Mutating an antibody Fv against ClpS

The target was the ATP-dependent Clp protease adapter protein ClpS from Pseudomonas syringae pv. tomato.

Target sequence: MHAFSKIRLTFNQDGPQSHEDDSAGIAVQDAKPTLQAPPMYKVVLFNDDYTPMDFVVEVLEVFFNLNRELATKVMLAVHTEGRAVCGLFTRDIAETKAAQVNQYARESQHPLLCEIEKDG

Starting Fv, numbered sequentially along each chain: VH: QVQLVQSGAEVKKPGASVKVSCKASGYTSPNNIINWMRQAPGQGLEWMGWISIKQQLTTYADKFQGRVTFTLDTSISTAYMELSRLRSDDTAVYYCARRSGQNRGGNYKVIWGQGTLVTVSS VL: DVVMTQSPLSLPVTLGQPASISCRSSQSLQLSFGINKLHWYLQKPGQSPQLLIYEASIRASGVPDRFSGSGSGTDFTLKISRVEAEDVGVYYCMQGRQDPRTFGQGTKLEIK

In silico complex, binder last:
Amino acid sequence: MHAFSKIRLTFNQDGPQSHEDDSAGIAVQDAKPTLQAPPMYKVVLFNDDYTPMDFVVEVLEVFFNLNRELATKVMLAVHTEGRAVCGLFTRDIAETKAAQVNQYARESQHPLLCEIEKDG
Amino acid sequence: QVQLVQSGAEVKKPGASVKVSCKASGYTSPNNIINWMRQAPGQGLEWMGWISIKQQLTTYADKFQGRVTFTLDTSISTAYMELSRLRSDDTAVYYCARRSGQNRGGNYKVIWGQGTLVTVSS
Amino acid sequence: DVVMTQSPLSLPVTLGQPASISCRSSQSLQLSFGINKLHWYLQKPGQSPQLLIYEASIRASGVPDRFSGSGSGTDFTLKISRVEAEDVGVYYCMQGRQDPRTFGQGTKLEIK
């Protein structure tokens, strides 16, 4: 774990999903899968040195609902660190966010890349 | 370490086309942008455009629009620049280049291929 | 297009002495947050260009600390604190603010 995961949202960031294999009171009669948080996915932006900084800020505000101050900080982290996490979501939502950002970037003729990574 | 190795020198007649290859070795970042430049003999550097591998976008300098095409064969980590309807003033050394490392962190640099001389003569 | 103008175009220097190269752009290269998209390259004889300084003032990997860059907006300077024989070549400034990316004419540094 990096002590400086600076632009991460405050969700679970541990490794493999923790499981309570216990289905204690219920498992005997009408067993259900263990109640585990679904796997979470990071949505990540990558620096390319061609996409305007104001466009990156706009993407963060529009698709990730960041206010301008936080969106600016995340954009600067993309610039300086080469990448930054924009948010943490379930897989379906993360995939949708990445697809929307990539489509918007391509329509705007910017090479901005957005990908997802499993969190943990 | 990342290296860019270009195809060998070419001699062409006016009106022909040339296709220069640029093969990457070593690790590349997810957003891999290849720039193309040229340098006429005794002259300065001229930017021709770039290609983004993952976004499938290209940008060409207006001067070359309609005559230049950038393509990729990702299976062999090779980028191509094709210039058509060659003229004598297209004689130059052609370069590919890409970024390596991050803007901060002390590892940022730009890797250039060794250059490909294209001579256009009647 | 952003026009990049270097001076001087020829720079003979005595070994061990400082050198200074000026680059002026026809438009501001400064982005929001004070980041200047001005870069310096050295092309040694018979070689491909190599990056020295990026974003006006940051040394690229492996570049000796005798190279420094300064300036903002439209006026930029590359300095070499003590010229060594290996510094011979042509120096180019390049703007990365907008397409097309453009280079200065070059400054040829020679040992006199």

All structures and outcomes below came from a computational model and remain predictions, untested by experiment.

1. Heavy-chain Gly105→Arg and Tyr108→Lys brought no clear change in predicted binding from the starting design, the first incumbent. Arg105 lay against target Thr80 and made a backbone hydrogen bond with it, where glycine had no stable contact. Lys108 replaced tyrosine's hydrogen bond to target Asp49 with a salt bridge. Losses elsewhere, including light-chain Leu31's contact with target Met53, may have offset these gains.

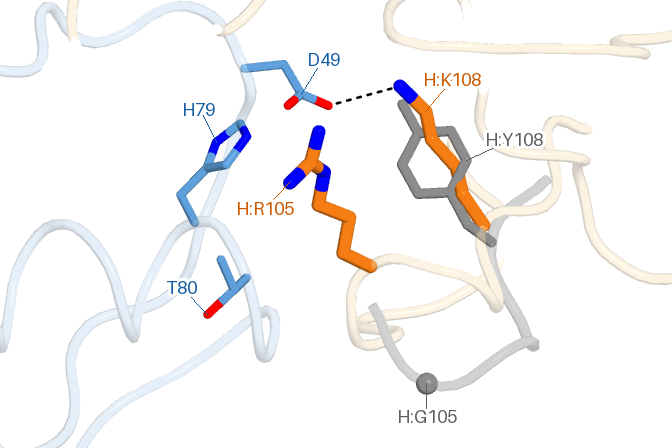
Heavy-chain Gly105→Arg and Tyr108→Lys near target Asp49, His79 and Thr80, with old side chains gray, new ones orange and target residues blue. Throughout, dashed lines are the polar contacts of just the one model drawn; the text follows the consensus of the predictions, so the two can differ.

2. The design carrying heavy-chain Arg99→Pro and Asn103→Tyr lost predicted affinity. Proline gave up arginine's salt bridge to target Asp49 and its hydrogen bond to the target Asn47 backbone. Tyr103 engaged target Asn47 and Gly82 instead of His79 and Thr80. Either change could have been costly, and neither was kept.

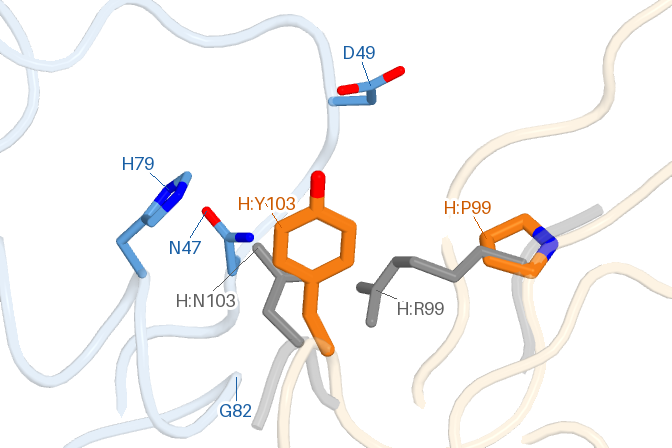
Heavy-chain Arg99→Pro and Asn103→Tyr with target Asn47, Asp49, His79 and Gly82.

3. Next came heavy-chain Ser52→Tyr and Arg104→Gln, and modelled binding worsened sharply. Ser52 had grazed target Pro111, while Arg104 had rested against target Thr80, their backbones hydrogen-bonded. The mutant could not be placed reliably on the target, so crowding by the much larger tyrosine remained only a guess.

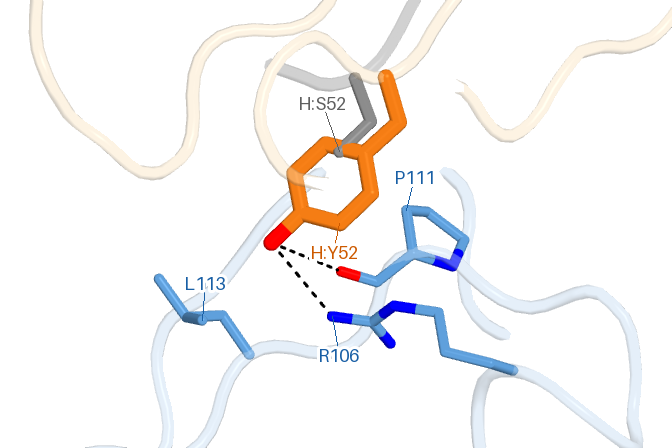
Heavy-chain Ser52→Tyr with target Arg106, Pro111 and Leu113.

4. With heavy-chain Asn103→Gln and Tyr108→Lys in place, the binder was predicted to outperform the incumbent, and replaced it. Lys108 again formed a salt bridge with target Asp49, a natural match for an acidic side chain. Gln103 gave up asparagine's hydrogen bonds to target His79 and only brushed target Glu81. Since Lys108 had also appeared in design 1 without a gain, its value seemed to depend on the accompanying mutation.

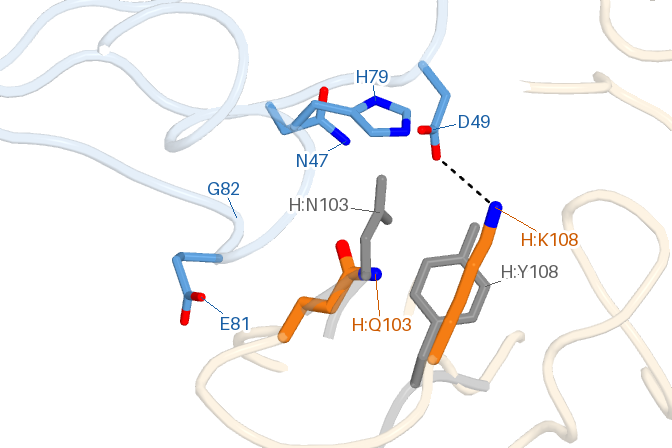
Heavy-chain Asn103→Gln and Tyr108→Lys near target Asp49, His79 and Glu81.

5. Given heavy-chain Ser52→Ala and Arg99→Pro, the binder was expected to bind less well than the new incumbent. Alanine, like serine, hardly reached target Pro111, but proline again removed the salt bridge to target Asp49. Proline also restricts the backbone, making it the likelier culprit, though it was not tested alone.

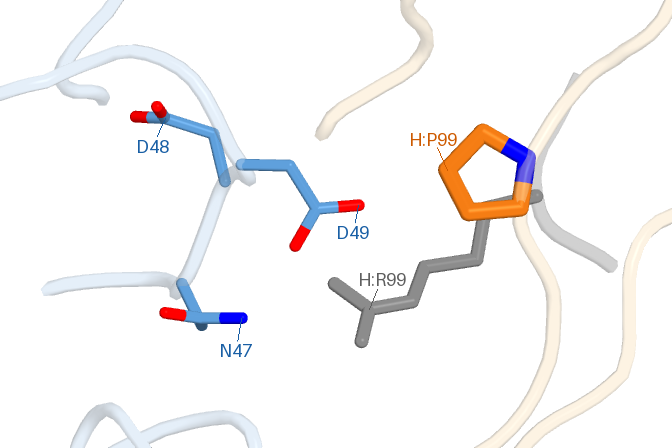
Heavy-chain Arg99→Pro beside target Asn47, Asp48 and Asp49.

6. Heavy-chain Asn31→Met and light-chain Arg101→Ile produced a large predicted regression. Met31 contacted target Phe46, Asn47 and Leu113 in place of Asp48. Ile101 lost arginine's hydrogen bond to the target Asp49 backbone and most of its contact with target Tyr50. Heavy-chain Gln55 also let go of target Arg106. The added hydrophobic contact apparently did not compensate.

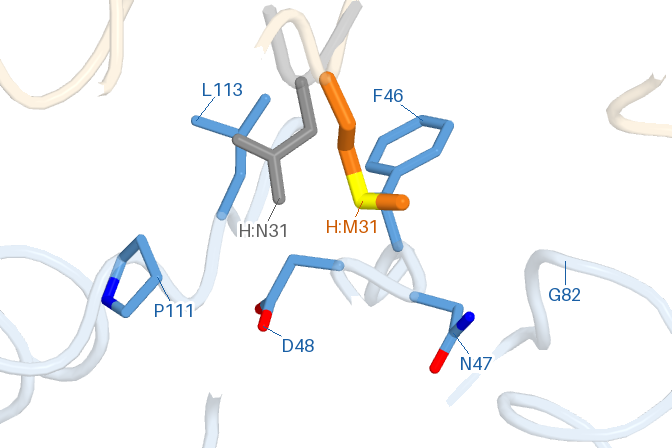
Heavy-chain Asn31→Met among target Phe46, Asn47, Asp48 and Leu113.

7. The design combining heavy-chain Ser52→Ala and Gly105→Arg with light-chain Arg101→Leu was about level in predicted affinity, so the incumbent stayed. Arg105 regained the contacts with target Thr80 seen in design 1, while Leu101 lost the bond to the target Asp49 backbone and only skimmed target Tyr50. Ala52 remained marginal. Gains and losses may have cancelled.

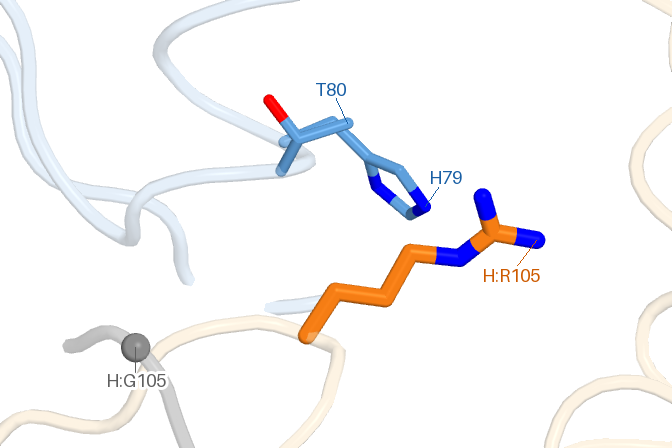
Heavy-chain Gly105→Arg beside target His79 and Thr80.

8. The next mutations were heavy-chain Asn31→Val and light-chain Ile35→Thr, and computed binding weakened. Valine made no lasting contact where asparagine had met target Asp48. The smaller, more polar Thr35 still reached target Met53 but no longer His79. Reduced packing at either site could have explained the decline.

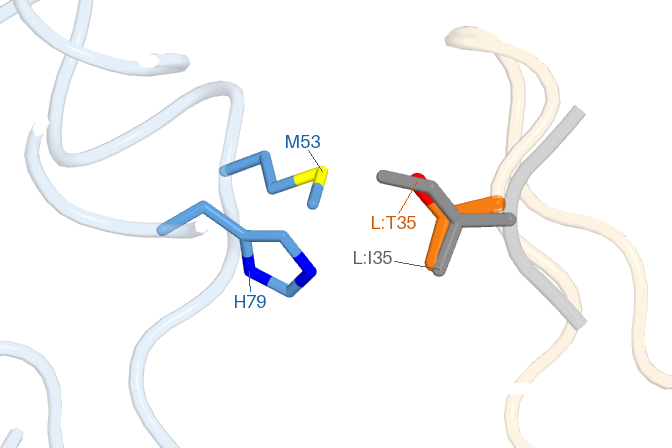
Light-chain Ile35→Thr with target Met53 and His79.

9. With heavy-chain Pro30→Gly and Arg99→Leu, the binder roughly matched the incumbent in the predictions and was not adopted. Gly30 kept only a trace of proline's contact with target Phe46, and Leu99 could not form the salt bridge to target Asp49. That bridge thus seemed dispensable here, perhaps because heavy-chain Lys108 and light-chain Lys37 also paired with the same aspartate.

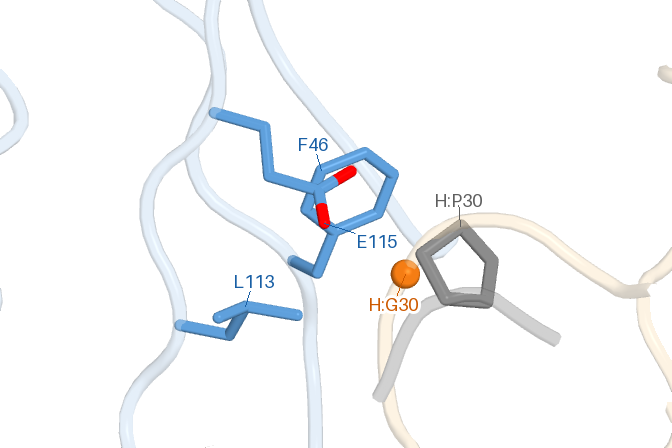
Heavy-chain Pro30→Gly near target Phe46, Leu113 and Glu115.

10. Given heavy-chain Pro30→Gly and Gly105→Arg plus light-chain Ile58→Leu, the binder was expected to bind better, and all three were carried forward. Where glycine had only grazed target Glu81, Arg105 settled against target Thr80 with a backbone hydrogen bond. Gly30 loosened its contact with target Phe46, which heavy-chain Gln102 now met. Neither residue at light-chain position 58 steadily touched the target. Both heavy-chain mutations had appeared in neutral designs, so no single change could be credited.

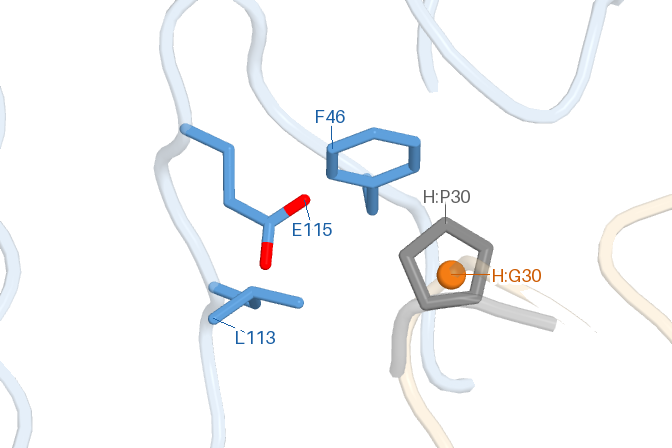
Heavy-chain Pro30→Gly with target Phe46, Leu113 and Glu115.

11. Heavy-chain Gln55→Ile and light-chain Ile35→Asn were a predicted step back from the new incumbent. Ile55 fitted against the same target patch and bonded to target Arg106 through its backbone, but its nonpolar side chain could not reproduce glutamine's hydrogen bonds to target Asn102 and the Leu112 backbone. Asn35 scarcely reached target Met53 and His79. Both sites plausibly suffered from the reversal of polarity.

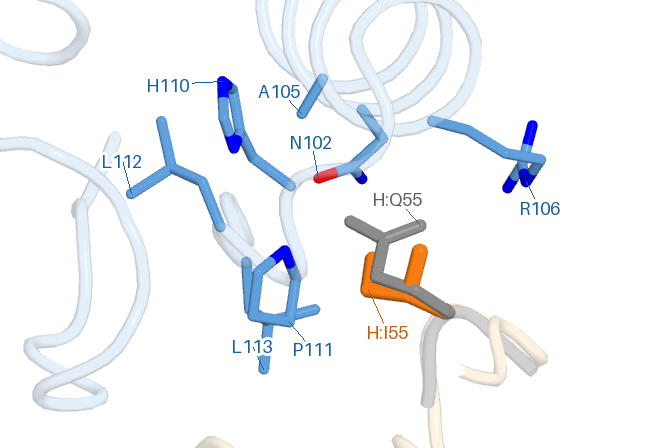
Heavy-chain Gln55→Ile among target Asn102, Arg106, Pro111, Leu112 and Leu113.

12. The design with heavy-chain Asn35→Phe and Trp50→Met had about the same predicted affinity and was not kept. Phe35 traded a hydrogen bond to target Tyr50 for nonpolar contact, and Met50 covered target Tyr50 and Pro111 as tryptophan had. This patch appeared to accept different kinds of hydrophobic side chain.

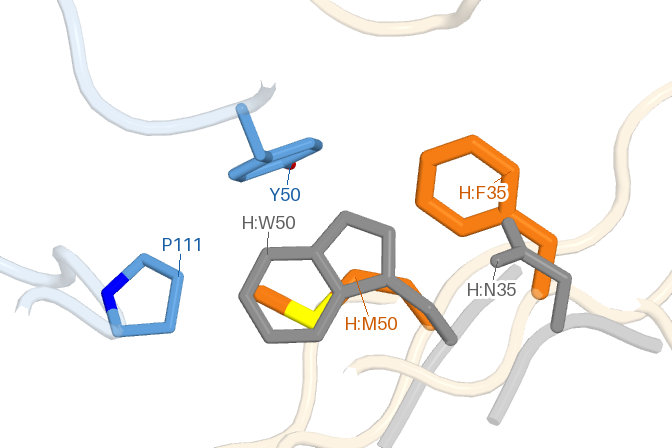
Heavy-chain Asn35→Phe and Trp50→Met beside target Tyr50 and Pro111.

13. Heavy-chain Gln102→Ile and light-chain Ser32→Pro followed, and modelled binding improved slightly, making this the incumbent. Ile102 gave up glutamine's hydrogen bonds to the target backbone at Asn47 and Gly82 and nestled against target Phe46, Gly82 and Arg83. Pro32, like serine, only brushed target Met53. A hydrophobic side chain beside the phenylalanine may have helped, as might a stiffer light-chain loop.

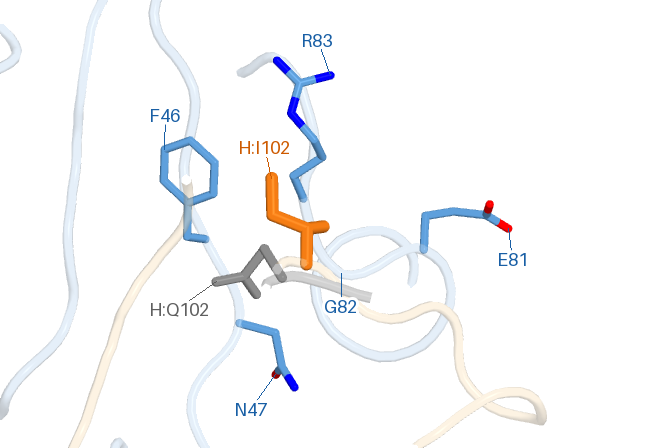
Heavy-chain Gln102→Ile near target Phe46, Asn47, Gly82 and Arg83.

14. With heavy-chain Gln56→Arg and light-chain Arg101→Leu, the binder was predicted roughly to equal the incumbent, which stayed. Position 56 had no stable target contact before or after. Leu101 again lost the bond to the target Asp49 backbone and most contact with target Tyr50, suggesting, as in design 7, that these were not essential.

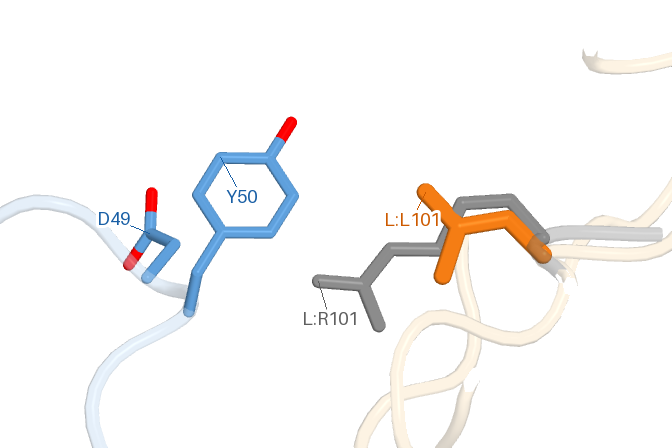
Light-chain Arg101→Leu beside target Asp49 and Tyr50.

15. Given heavy-chain Gln55→Trp and light-chain Ile35→Leu, the binder was expected to bind far worse. Trp55 kept the bond to the target Leu112 backbone but lost those to target Asn102 and Arg106. Leu35 retained target His79 and added Met53. Elsewhere, heavy-chain Asn31 lost its hydrogen bonds to target Asp48 and Pro111. The bulky indole may have disturbed this polar network, although leucine could not be cleared of blame.

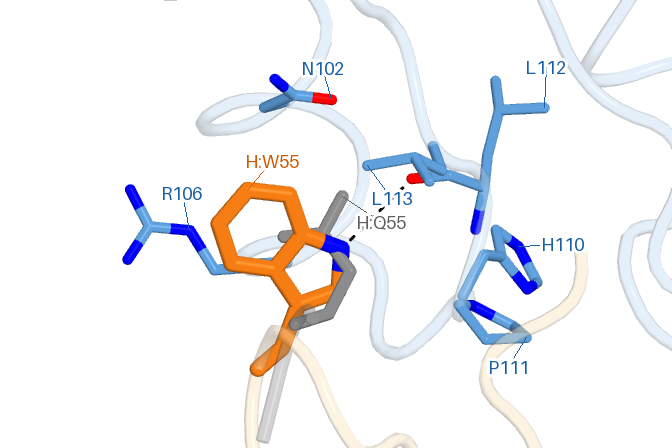
Heavy-chain Gln55→Trp among target Asn102, Arg106, Pro111 and Leu112.

16. Heavy-chain Trp50→Ala and Ile102→Tyr made little predicted difference and were not retained. Tyr102 covered target Phe46, Gly82 and Arg83 just as isoleucine had. Ala50 lost target Pro111 but still touched target Tyr50, which heavy-chain Trp47 now also engaged, possibly making up for the missing ring.

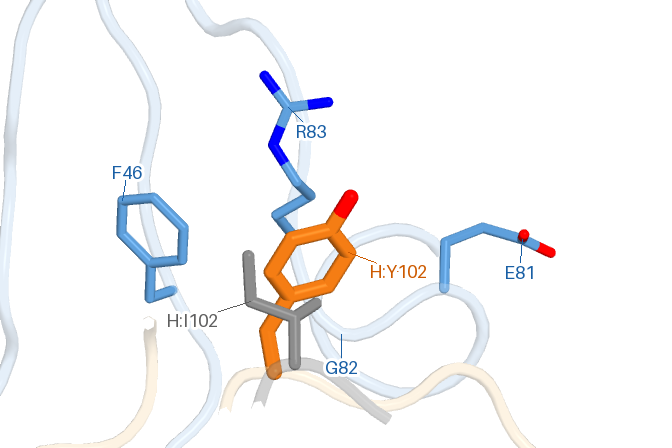
Heavy-chain Ile102→Tyr near target Phe46, Gly82 and Arg83.

17. The design bearing heavy-chain Lys54→Phe, Arg99→Leu and Gln103→Arg fell in predicted affinity. Phe54 stayed against target Leu113 and reached target Met1, but lost the salt bridge to target Glu115. Leu99 let go of target Asn47 and Asp49, while position 103 remained peripheral. Because Leu99 had been tolerated in design 9, suspicion fell on losing Lys54, or both salt bridges together.

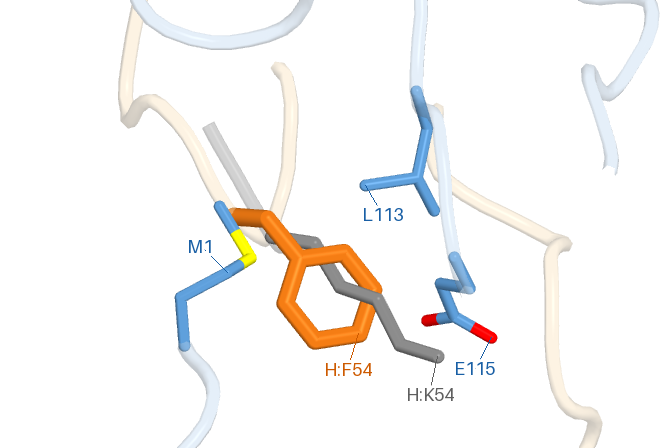
Heavy-chain Lys54→Phe with target Met1, Leu113 and Glu115.

18. With heavy-chain Arg104→Tyr and light-chain Ile35→Gln, the binder was predicted to underperform the incumbent. Tyr104 still lay against target Glu81 but, being uncharged, lost the salt bridge. Gln35 contacted target Met53 instead of His79. Either loss could have accounted for the result.

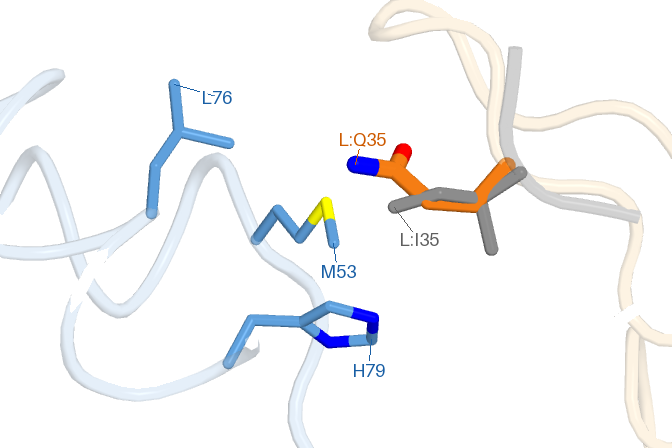
Light-chain Ile35→Gln near target Met53, Leu76 and His79.

Design 13 was the best overall, with a confidently modelled interface and far better predicted binding than the start. It carried heavy-chain Pro30→Gly, Gln102→Ile, Asn103→Gln, Gly105→Arg and Tyr108→Lys, and light-chain Ser32→Pro and Ile58→Leu.

Final Fv: VH: QVQLVQSGAEVKKPGASVKVSCKASGYTSGNNIINWMRQAPGQGLEWMGWISIKQQLTTYADKFQGRVTFTLDTSISTAYMELSRLRSDDTAVYYCARRSGIQRRGNKKVIWGQGTLVTVSS VL: DVVMTQSPLSLPVTLGQPASISCRSSQSLQLPFGINKLHWYLQKPGQSPQLLIYEASLRASGVPDRFSGSGSGTDFTLKISRVEAEDVGVYYCMQGRQDPRTFGQGTKLEIK

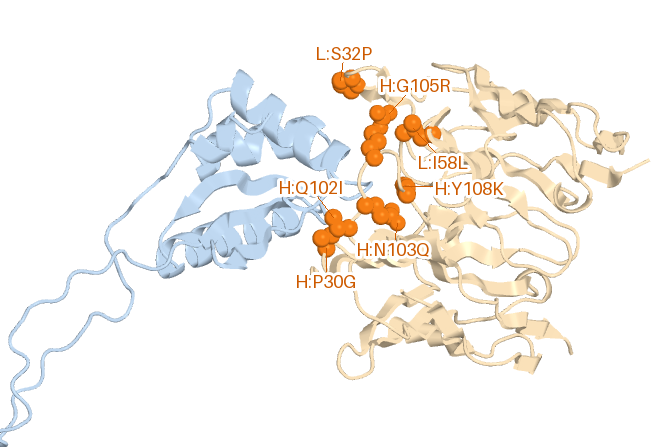
The final complex, with the target pale blue, the binder pale orange and side chains that differ from the start as orange spheres.

The predictions favored positive side chains facing the target's acids: heavy-chain Arg99 and Lys108 and light-chain Lys37 at Asp49, heavy-chain Lys54 at Glu115, and heavy-chain Arg104 at Glu81. They also favored keeping hydrogen-bonding amides at heavy-chain Asn31, against target Asp48 and Pro111, and heavy-chain Gln55, against target Asn102, Arg106 and Leu112. Heavy-chain Arg105 added a backbone link to target Thr80.

Hydrophobic side chains carried much of the rest: heavy-chain Ile33 and Trp50 over target Tyr50 and Pro111, heavy-chain Ile102 on target Phe46, and light-chain Phe33 and Ile35 along the target helix bearing Leu76 and His79. Heavy-chain positions 35, 50 and 102 tolerated quite different shapes.

The predictions argued against proline at heavy-chain 99, tyrosine at heavy-chain 52, hydrophobic replacements at heavy-chain 31, 54 and 55, and removing the charge at heavy-chain 104. Every design that replaced light-chain Ile35 also fared worse. Because the mutations always came in combination, each warning remained an inference, but overall the model favored preserving the charged and polar network over trading it for more hydrophobic contact.